# Fitting an antibody Fv to a SnoaL-like protein

The starting design was an antibody Fv, a pair of heavy and light variable domains, set against a SnoaL-like domain-containing protein. All structures and binding outcomes described here were computed, not measured. Residues are numbered sequentially along each chain, not by an antibody convention.

Target sequence: MPSRREADGAEPESGRQGGDANGEGPGDERDKRGPVALARAYYGALDTGEYDRLRSLLDPGFVQNRPDRTFEGRDRFVAFMRDERPNTDTTHVVERVYPAGPGVAVRGRLLDADGEELFAFVDVFGVEDGRLTALETYAADS

Starting design: VH: EVQLQQSGPELEKPGASVKISCMASGYTFTDYSMNWVKQSNGKSLEWIGNIDPGSGDTRYNQKFKDKATLTVDKSSSTAYMQLKSLTSEDSAVYYCARPDSPTKNHSVMAYWGQGTSVTVSS VL: DIVMTQSPATLSVTPGDRVSLSCRASQSLMKLFHWYQQKSHESPRLLIKYGKPTDIPSRFSGSGSGSDFTLSINSVEPEDVGVYYCQNAVTLPLTFGSGTKLEIK

This is the structural model for those sequences.
Amino acid sequence: MPSRREADGAEPESGRQGGDANGEGPGDERDKRGPVALARAYYGALDTGEYDRLRSLLDPGFVQNRPDRTFEGRDRFVAFMRDERPNTDTTHVVERVYPAGPGVAVRGRLLDADGEELFAFVDVFGVEDGRLTALETYAADS
Amino acid sequence: EVQLQQSGPELEKPGASVKISCMASGYTFTDYSMNWVKQSNGKSLEWIGNIDPGSGDTRYNQKFKDKATLTVDKSSSTAYMQLKSLTSEDSAVYYCARPDSPTKNHSVMAYWGQGTSVTVSS
Amino acid sequence: DIVMTQSPATLSVTPGDRVSLSCRASQSLMKLFHWYQQKSHESPRLLIKYGKPTDIPSRFSGSGSGSDFTLSINSVEPEDVGVYYCQNAVTLPLTFGSGTKLEIK
């Protein structure tokens, strides 16, 4: 998957392979990340409130299904995460990662600001062209 | 001891504005958001919005975004809510309420003011 | 907005009764919900946060999954008279149920 053109569009990453799949080169993150790294970056962006970065990880047609609702489209999803969550001071703790073909499943727990568990979850990510295309979220009962 | 002391009852005419205060004590005011809640007819509860006193950032229930304005004065540890263009539908008891955990976690209303009655006469 | 539907509207009981107050949400809340008690002429008091009791008498408990939630009082005492509200905490705006009034026969 290391095609530089999947960053898209216009800008080649200036030709360098300075970011291998795990590199941190500025402005070139999409080309260098596998599914696990994308999922971890997704949680990092949410947990730190970096919504421009969150947006950059997602395909424009990103869809999330979760227990309470479905989000269709990257813009609606990011706006909700920025503006409509009652608690944005949470931490996603990744407990186990399950590779799933081009995507990944993550088992984890969501913690509040005091470190108390809100709920356990399983997130199943779809990935194409270095971006998250889909997320199915399952929350554990009790 | 956390305390939220609200201003006294208001009686107003339609079209007027009112500004309700909520003075906080017993904690660091800028560490916790402040919610505002409307209680109509002694029963129905509606969340109006909240404010982060450190940054001044606000979130509003869309129903109230053109009715209420939330502000703070950090030097006096006081949150304010202004209601404008009053109608009889604004007659209610209004509460300020603080969460039990730091800013950015707003949903748990653990400490409440005593309430401020607003009556809009015809 | 998430609609919270409480039933019954009023519940008349005898001290010592076991009672259950129901709250149904228009969408799944997962475990992101709260319960409040409001006694006459008082401000609301937080009882249950995220489905778990706060520092409250042990006779109170919360249960439920998905969109259906119950507040239980295993032996009602006279001081439990008041109105009980459930609250959505999964998305803004925060929304409340219409309340269940608990009264003594």
């Amino acid at each position: 998957m290391p095609s530089r053109r999947e960053a898209d569009g216009a800008e080649p990453e200036s030709g360098r392979q300075g970011g291998d799949a795990n590199g941190e080169g500025p402005g070139d993150e999409r080309d260098k990340r596998g599914p696990v790294a994308l999922a971890r970056a997704y949680y990092g962006a949410l947990d730190t409130g970096e919504y421009d970065r969150l947006r950059s990880l997602l395909d424009p047609g990103f869809v999330q299904n979760r227990p309470d609702r479905t989000f269709e489209g990257r813009d609606r999803f990011v706006a909700f995460m920025r503006d409509e969550r009652p608690n944005t001071d949470t931490t996603h703790v990744v407990e186990r990662v399950y590779p799933a073909g081009p995507g990944v499943a993550v088992r984890g727990r969501l913690l509040d600001a005091d470190g108390e568990e809100l709920f356990a979850f399983v997130d199943v990510f779809g990935v194409e062209d270095g971006r998250l295309t889909a997320l199915e979220t399952y929350a554990a009962d009790s | 001891e956390v305390q939220l002391q609200q201003s006294g009852p208001e009686l107003e005419k339609p079209g007027a504005s009112v500004k309700i205060s909520c003075m906080a004590s017993g904690y660091t005011f800028t560490d916790y958001s402040m919610n505002w809640v409307k209680q109509s007819n002694g029963k129905s509860l509606e969340w109006i919005g909240n404010i982060d006193p450190g940054s001044g950032d606000t979130r509003y229930n869309q129903k109230f975004k053109d009715k209420a304005t939330l502000t703070v004065d950090k030097s006096s540890s006081t949150a304010y809510m202004q209601l404008k263009s009053l109608t009889s539908e604004d007659s209610a008891v209004y509460y300020c309420a603080r969460p039990d955990s730091p800013t950015k976690n707003h949903s748990v209303m653990a400490y409440w003011g005593q309430g401020t009655s607003v009556t809009v006469s015809s | 907005d998430i609609v919270m539907t409480q039933s019954p509207a009023t519940l008349s009981v005898t001290p010592g009764d076991r009672v259950s107050l129901s709250c149904r949400a228009s969408q799944s809340l997962m475990k992101l919900f709260h319960w409040y008690q409001q006694k006459s002429h008082e401000s609301p008091r937080l009882l249950i946060k995220y489905g778990k009791p706060t520092d409250i008498p042990s006779r109170f408990s919360g249960s439920g999954s998905g969109s259906d939630f119950t507040l239980s009082i295993n032996s009602v005492e006279p001081e439990d008279v008041g109105v009980y509200y459930c609250q959505n905490a999964v998305t803004l705006p925060l929304t409340f149920g219409s309340g269940t009034k608990l009264e003594i026969k």

The heavy chain's third binding loop, CDR-H3, lay along the target loop from Pro86 to Thr88, hydrogen bonding to its backbone, while heavy Arg59 reached the backbone of target Arg85. The light chain's CDR-L3 rested on target Phe80, Glu84 and Pro86. Its CDR-L1 covered target Pro67, Asp68, Leu118, Phe119 and the end of the chain.

Each step altered the baseline, meaning the best design up to that point, beginning with this one.

## 1. Heavy Ser101→Tyr

Heavy Ser101, in CDR-H3, only grazed target Asp114. Predicted affinity improved after the change, and the variant became the baseline.

The tyrosine packed against target Ala113 and Asp114, probably because its ring spanned a gap that serine was too short to fill. Elsewhere, light Lys49 gained a salt bridge to target Asp114, and light Gln27 a hydrogen bond to the backbone of target Asp68.

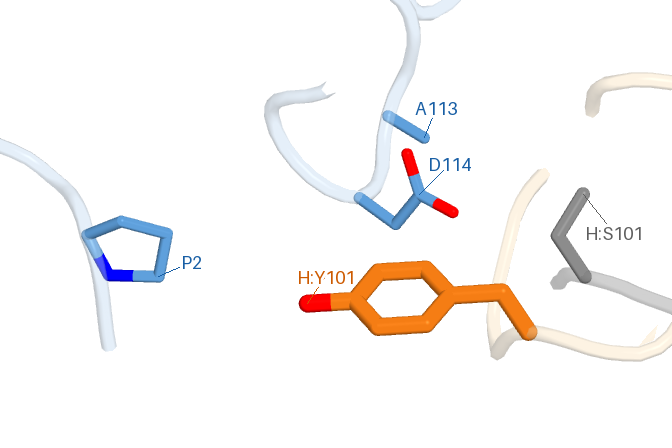
Heavy Ser101→Tyr beside target Ala113 and Asp114, with the old side chain in gray, the new one in orange and target residues in blue. Each close-up shows one of several predicted models, with close polar atoms joined by dashes; the description keeps to bonds found in a majority of the models.

## 2. Light Lys31→Arg/Tyr50→Phe

Light Lys31, in CDR-L1, brushed target Leu118, Asp141 and Ser142. Light Tyr50, in CDR-L2, hydrogen bonded to target Asn87 and lay against Asp112 and Leu118. The modelled interface became stronger, and both changes were carried forward.

Arg31 hydrogen bonded to the backbone of target Leu118 and packed on Ser142. Phe50, lacking the hydroxyl, gave up its hydrogen bond but rested on target Asn87 and Leu118. Arginine's longer reach may have anchored CDR-L1, although the two contributions could not be separated.

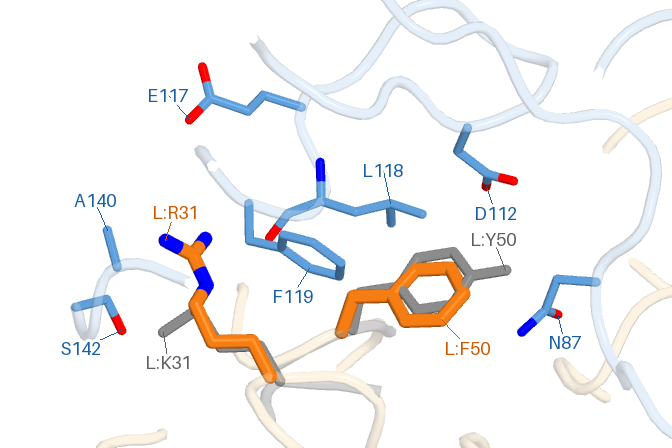
Light Lys31→Arg/Tyr50→Phe with target Asn87, Asp112, Leu118 and Ser142.

## 3. Light Val90→Leu

Light Val90, in CDR-L3, made only glancing contact with target Arg66, Asp68, Phe80 and Pro86. The change appeared inconsequential for predicted binding, and the baseline stood.

Leucine settled against target Asp68. A hydrocarbon side chain offers an aspartate no polar partner, which may be why the closer contact earned so little.

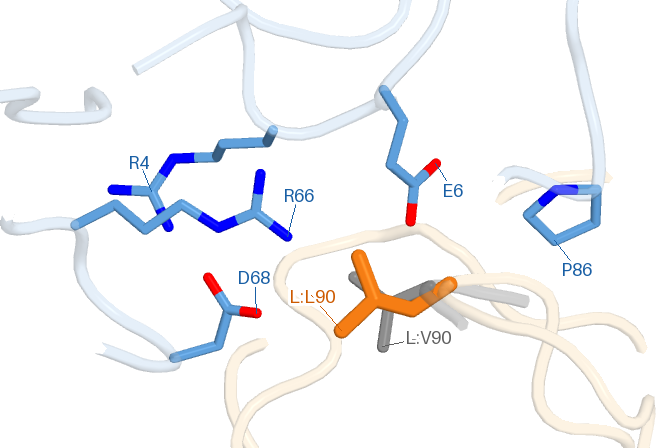
Light Val90→Leu with target Arg66, Asp68 and Pro86.

## 4. Heavy Arg59→Tyr and light Val90→Pro

Heavy Arg59, in CDR-H2, hydrogen bonded to the backbone of target Arg85, while light Val90 had only its glancing contacts. Predicted binding suffered greatly, and both changes were dropped.

Tyr59 lost the bond and merely brushed target Asp83, and Pro90 skimmed the target from Glu84 to Asn87. Heavy Lys104 and Asn105 also lost backbone hydrogen bonds to target Asp89 and Thr88, respectively. The missing arginine, a loop strained by proline, or both could have been responsible.

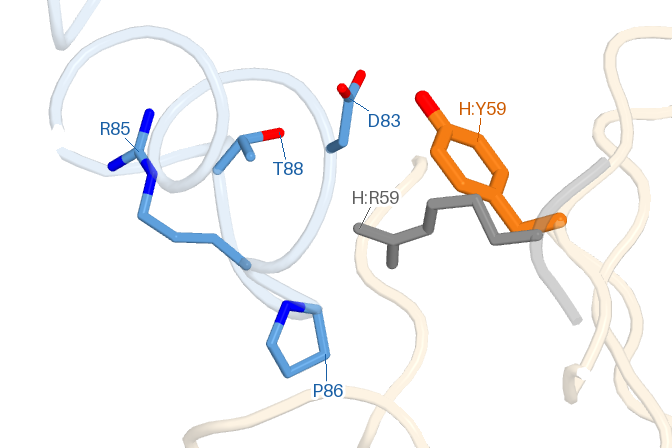
Heavy Arg59→Tyr with target Asp83, Arg85, Pro86 and Thr88.

## 5. Heavy Thr103→Lys and light Leu94→Phe

Heavy Thr103, in CDR-H3, packed on target Asp89, and light Leu94, in CDR-L3, on target Pro86. Predicted affinity was sharply reduced, so the baseline was retained.

Both new residues kept those partners, and the lysine formed no salt bridge with the aspartate, so local contacts explained little. Farther away, heavy Arg59 lost its bond to target Arg85, and heavy Tyr101 left target Asp114. The bulkier side chains may have shifted how the Fv sat.

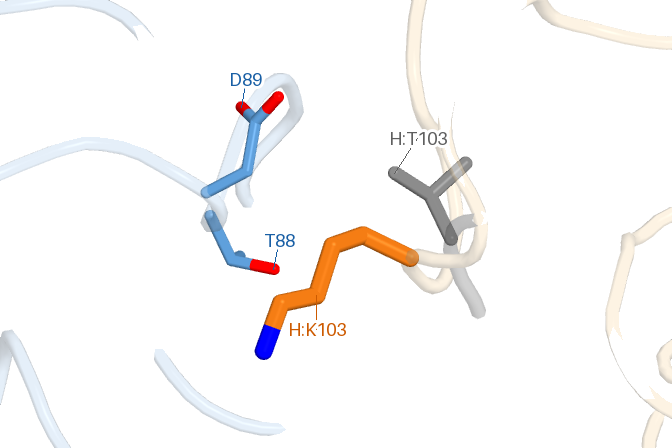
Heavy Thr103→Lys with target Thr88 and Asp89, the old binder laid onto the new pose.

## 6. Light Arg31→Glu/Lys52→Gln

Light Arg31 hydrogen bonded to the backbone of target Leu118 and packed on Ser142, while light Lys52, in CDR-L2, bonded to the backbone of target Glu117. The computed interface became weaker, and neither change was kept.

Glu31 hydrogen bonded to target Ser142 instead, Gln52 found no steady partner, and light Lys49 lost a salt bridge to target Asp112. With Glu116, Glu117 and Asp141, this part of the target is acidic, so removing two positive charges and adding a negative one was probably unfavorable.

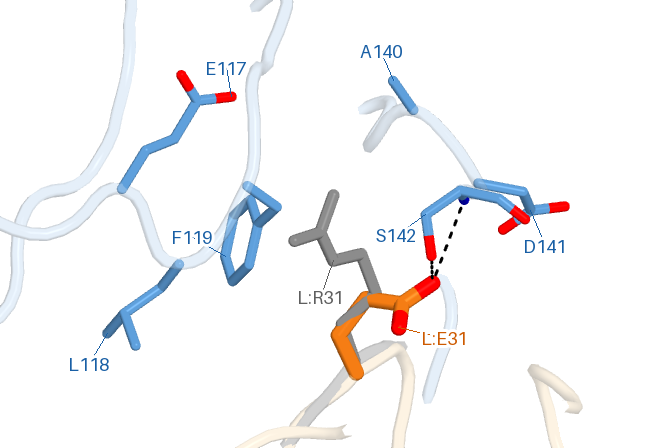
Light Arg31→Glu with target Glu117, Leu118, Asp141 and Ser142.

## 7. Light Met30→Ile/Ala89→Asn/Val90→Leu

Light Met30, in CDR-L1, packed on target Pro67, Asp68 and Phe119. In CDR-L3, light Ala89 hydrogen bonded through its backbone to target Asn87, and light Val90 sat loosely nearby. The combination appeared beneficial to predicted binding and became the baseline.

Ile30 lay against target Pro67, Phe119 and Ala139, a nonpolar patch suited to its branched side chain. Asn89 hydrogen bonded to target Asn87, and Leu90 again met target Asp68. Heavy Thr103 and His106 gained hydrogen bonds to target Asp89 and Asn87, respectively, though some CDR-H3 bonds were lost. Since Leu90 alone had made little difference, the gain probably involved one or both of the other changes.

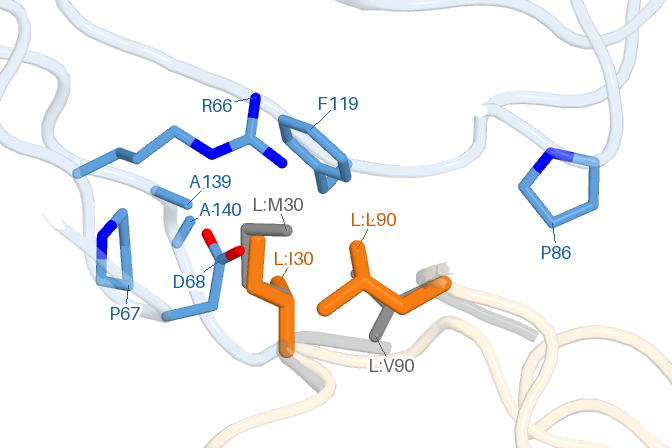
Light Met30→Ile/Val90→Leu with target Pro67, Asp68, Phe119 and Ala139.

## 8. Light Arg31→Ala/Leu92→Ser/Leu94→Phe

Light Arg31 held the backbone of target Leu118 and packed on Asp141 and Ser142. Light Leu92, in CDR-L3, shared a backbone hydrogen bond with target Glu84 and covered Glu84 through Pro86, where light Leu94 also rested. Predicted binding suffered severely, and the variant was discarded.

The complex could not be modelled reliably, so no new contacts could be assigned. Shortening two well-engaged side chains plausibly removed support from both loops, but Phe94 had also featured in the large decline of step 5.

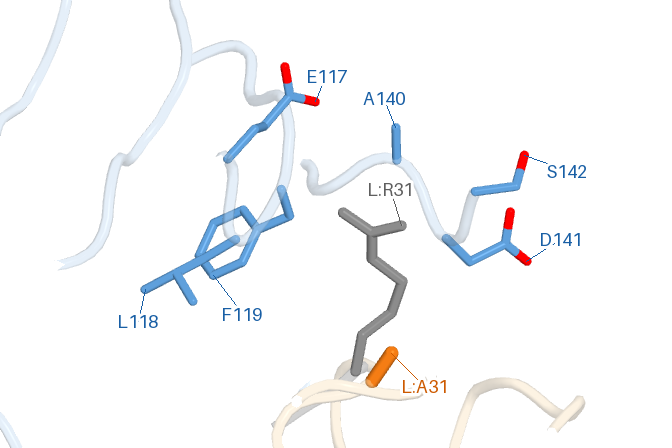
Light Arg31→Ala with target Leu118, Asp141 and Ser142, the variant laid onto the earlier design's pose.

## 9. Heavy Asn105→Phe

Heavy Asn105, in CDR-H3, hydrogen bonded to target Thr88 through both backbone and side chain. Predicted affinity was reduced, leaving the baseline in place.

Phenylalanine lost both bonds and only skimmed target Pro86, Asn87 and Thr88, while neighboring heavy His106 lost its bond to target Asn87. A nonpolar ring was probably a poor substitute for a small amide against this polar loop.

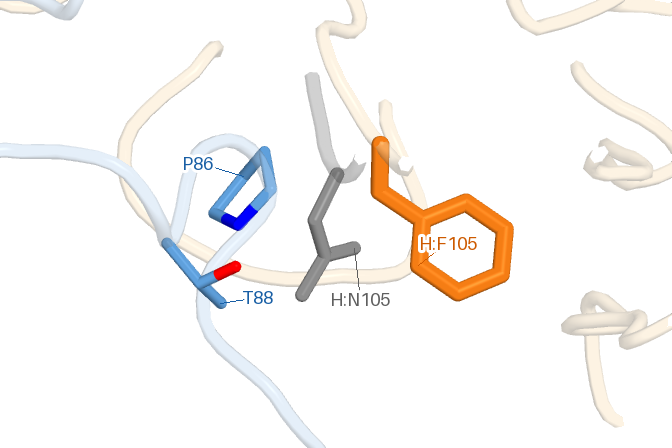
Heavy Asn105→Phe with target Pro86 and Thr88.

## 10. Heavy Asn105→Tyr

The same asparagine, bonded to target Thr88, was next replaced by an aromatic residue bearing a hydroxyl. The modelled interface became weaker, and the change was set aside.

Tyrosine preserved the backbone bond but not the side-chain one, and heavy His106 again lost its bond to target Asn87. Backbone pairing alone thus seemed insufficient, as neither ring reproduced the amide's interaction.

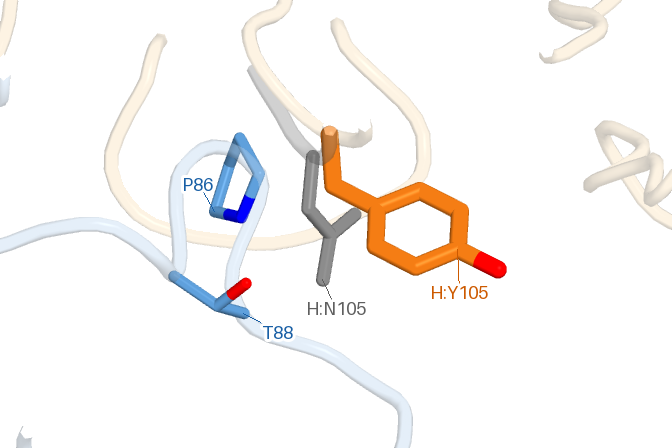
Heavy Asn105→Tyr with target Pro86 and Thr88.

## 11. Heavy Tyr101→Thr

Heavy Tyr101 packed on target Ala113 and Asp114. The change appeared detrimental to predicted binding, so tyrosine stayed.

Threonine touched the same residues, but heavy His106 lost its bond to target Asn87 and its packing on Asp112. As with serine, a small side chain may have covered less surface and given CDR-H3 less support.

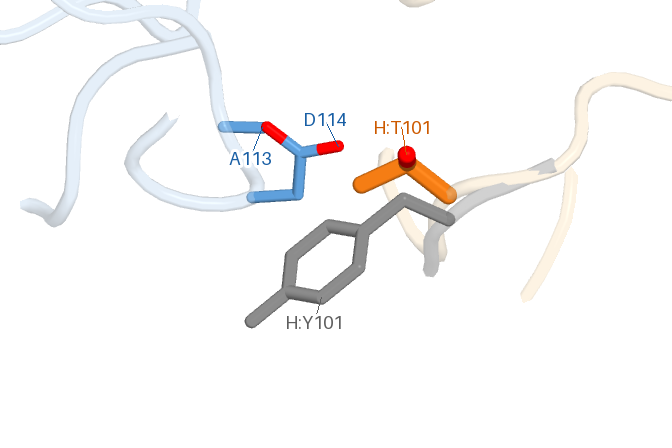
Heavy Tyr101→Thr with target Ala113 and Asp114.

## 12. Heavy Thr103→Val and light Leu90→Pro

Heavy Thr103 hydrogen bonded to target Asp89 and packed on it and Ala113. Light Leu90 rested on target Asp68. Predicted binding suffered badly, and the baseline was unchanged.

No dependable pose emerged. Valine resembles threonine in shape but lacks its hydrogen-bonding hydroxyl, while proline restricts the backbone. Proline at light position 90 had now accompanied two large declines, which made it suspect, although it was never tried alone.

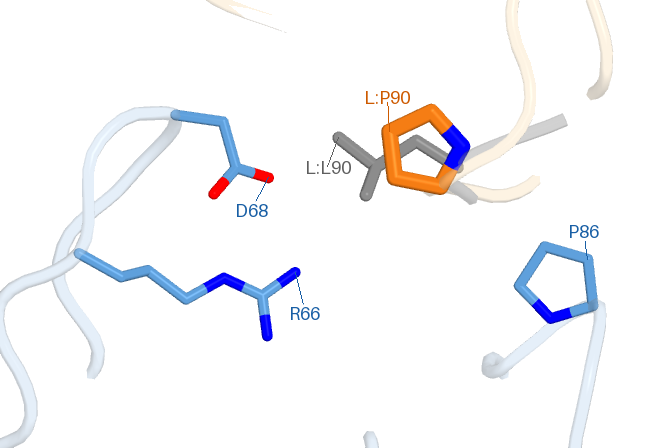
Light Leu90→Pro with target Arg66, Asp68 and Pro86.

## 13. Heavy Asp52→Tyr/Asn105→Tyr and light Arg31→Lys

Heavy Asp52, in CDR-H2, had no steady target contact. Heavy Asn105 bonded to target Thr88, and light Arg31 to the backbone of target Leu118. Predicted affinity fell, and none of the changes was adopted.

Tyr52 likewise found no partner, and Tyr105 again kept the backbone bond without the side-chain one. Lys31 only brushed target Leu118 and Ser142, so positive charge alone did not reproduce arginine's contacts. Its cost was uncertain, since Tyr105 had been unfavorable by itself.

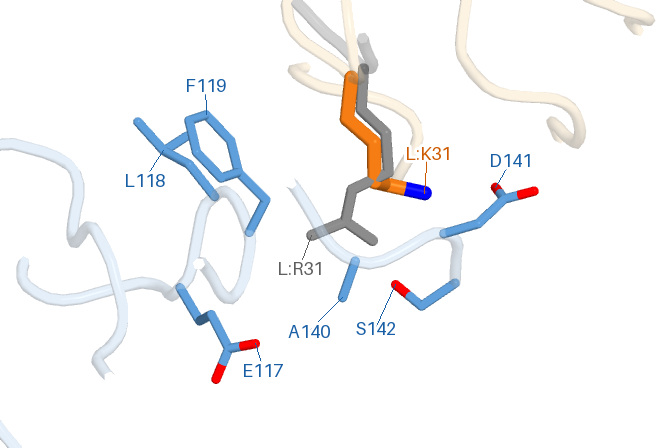
Light Arg31→Lys with target Leu118, Asp141 and Ser142.

## 14. Heavy Tyr101→Thr/His106→Ser and light Asn89→Gly

Heavy Tyr101 covered target Ala113 and Asp114. Heavy His106, in CDR-H3, packed on and hydrogen bonded to target Asn87 and Asp112, and light Asn89 also bonded to target Asn87. The computed interface became weaker, and the baseline was retained.

Thr101 added a hydrogen bond to target Asp114, Ser106 paired with the backbone of target Pro86, and Gly89 bonded to target Asn87 through its backbone. These bonds apparently did not make up for the larger side chains, including the histidine bridging two target loops. Thr101 alone, however, had already caused a decline.

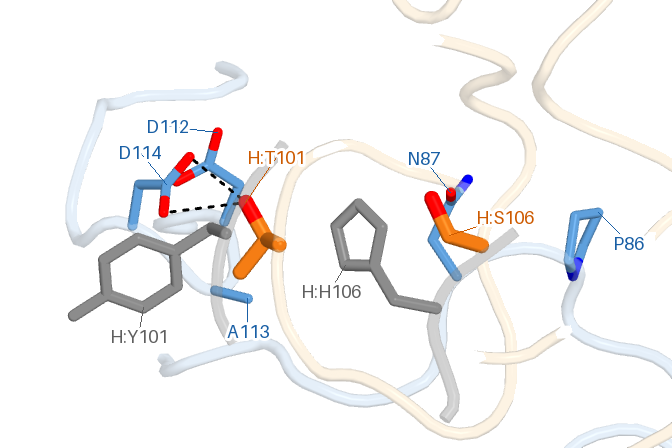
Heavy Tyr101→Thr/His106→Ser with target Pro86, Asn87, Asp112, Ala113 and Asp114.

## The resulting design

The best design was that of step 7, carrying heavy Ser101→Tyr and light Met30→Ile/Lys31→Arg/Tyr50→Phe/Ala89→Asn/Val90→Leu. Its predicted binding was far better than that of the starting design, and its interface was modelled with confidence.

Final design: VH: EVQLQQSGPELEKPGASVKISCMASGYTFTDYSMNWVKQSNGKSLEWIGNIDPGSGDTRYNQKFKDKATLTVDKSSSTAYMQLKSLTSEDSAVYYCARPDYPTKNHSVMAYWGQGTSVTVSS VL: DIVMTQSPATLSVTPGDRVSLSCRASQSLIRLFHWYQQKSHESPRLLIKFGKPTDIPSRFSGSGSGSDFTLSINSVEPEDVGVYYCQNNLTLPLTFGSGTKLEIK

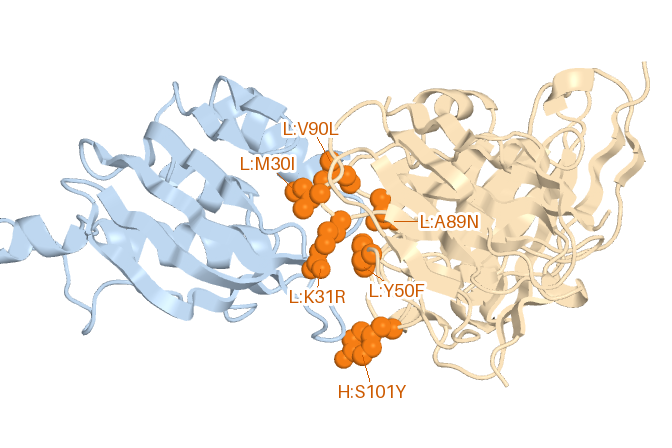
The whole final complex, with the target in pale blue, the binder in pale orange and side chains that differ from the start as orange spheres.

## What the target wants

Along the target stretch from Arg85 to Asp89, the predictions favored hydrogen-bonding side chains: heavy Arg59, Thr103, Asn105 and His106, and light Asn89. Beside target Ala113 and Asp114, they preferred tyrosine at heavy 101 to serine or threonine. Single changes supported Tyr101 and Asn105, whereas the other preferences were inferred from combinations and contacts.

The favored light chain placed Ile30, Leu32 and Phe50 on the nonpolar surface of target Pro67, Leu118, Phe119 and Ala139, with Leu92 and Leu94 over target Pro86. Light Arg31, Lys49 and Lys52 supplied positive charge near the target's acidic residues.

The predictions argued against aromatic rings at heavy 105 and, less directly, against proline at light 90, phenylalanine at light 94 and the loss of positive charge at light 31 and 52.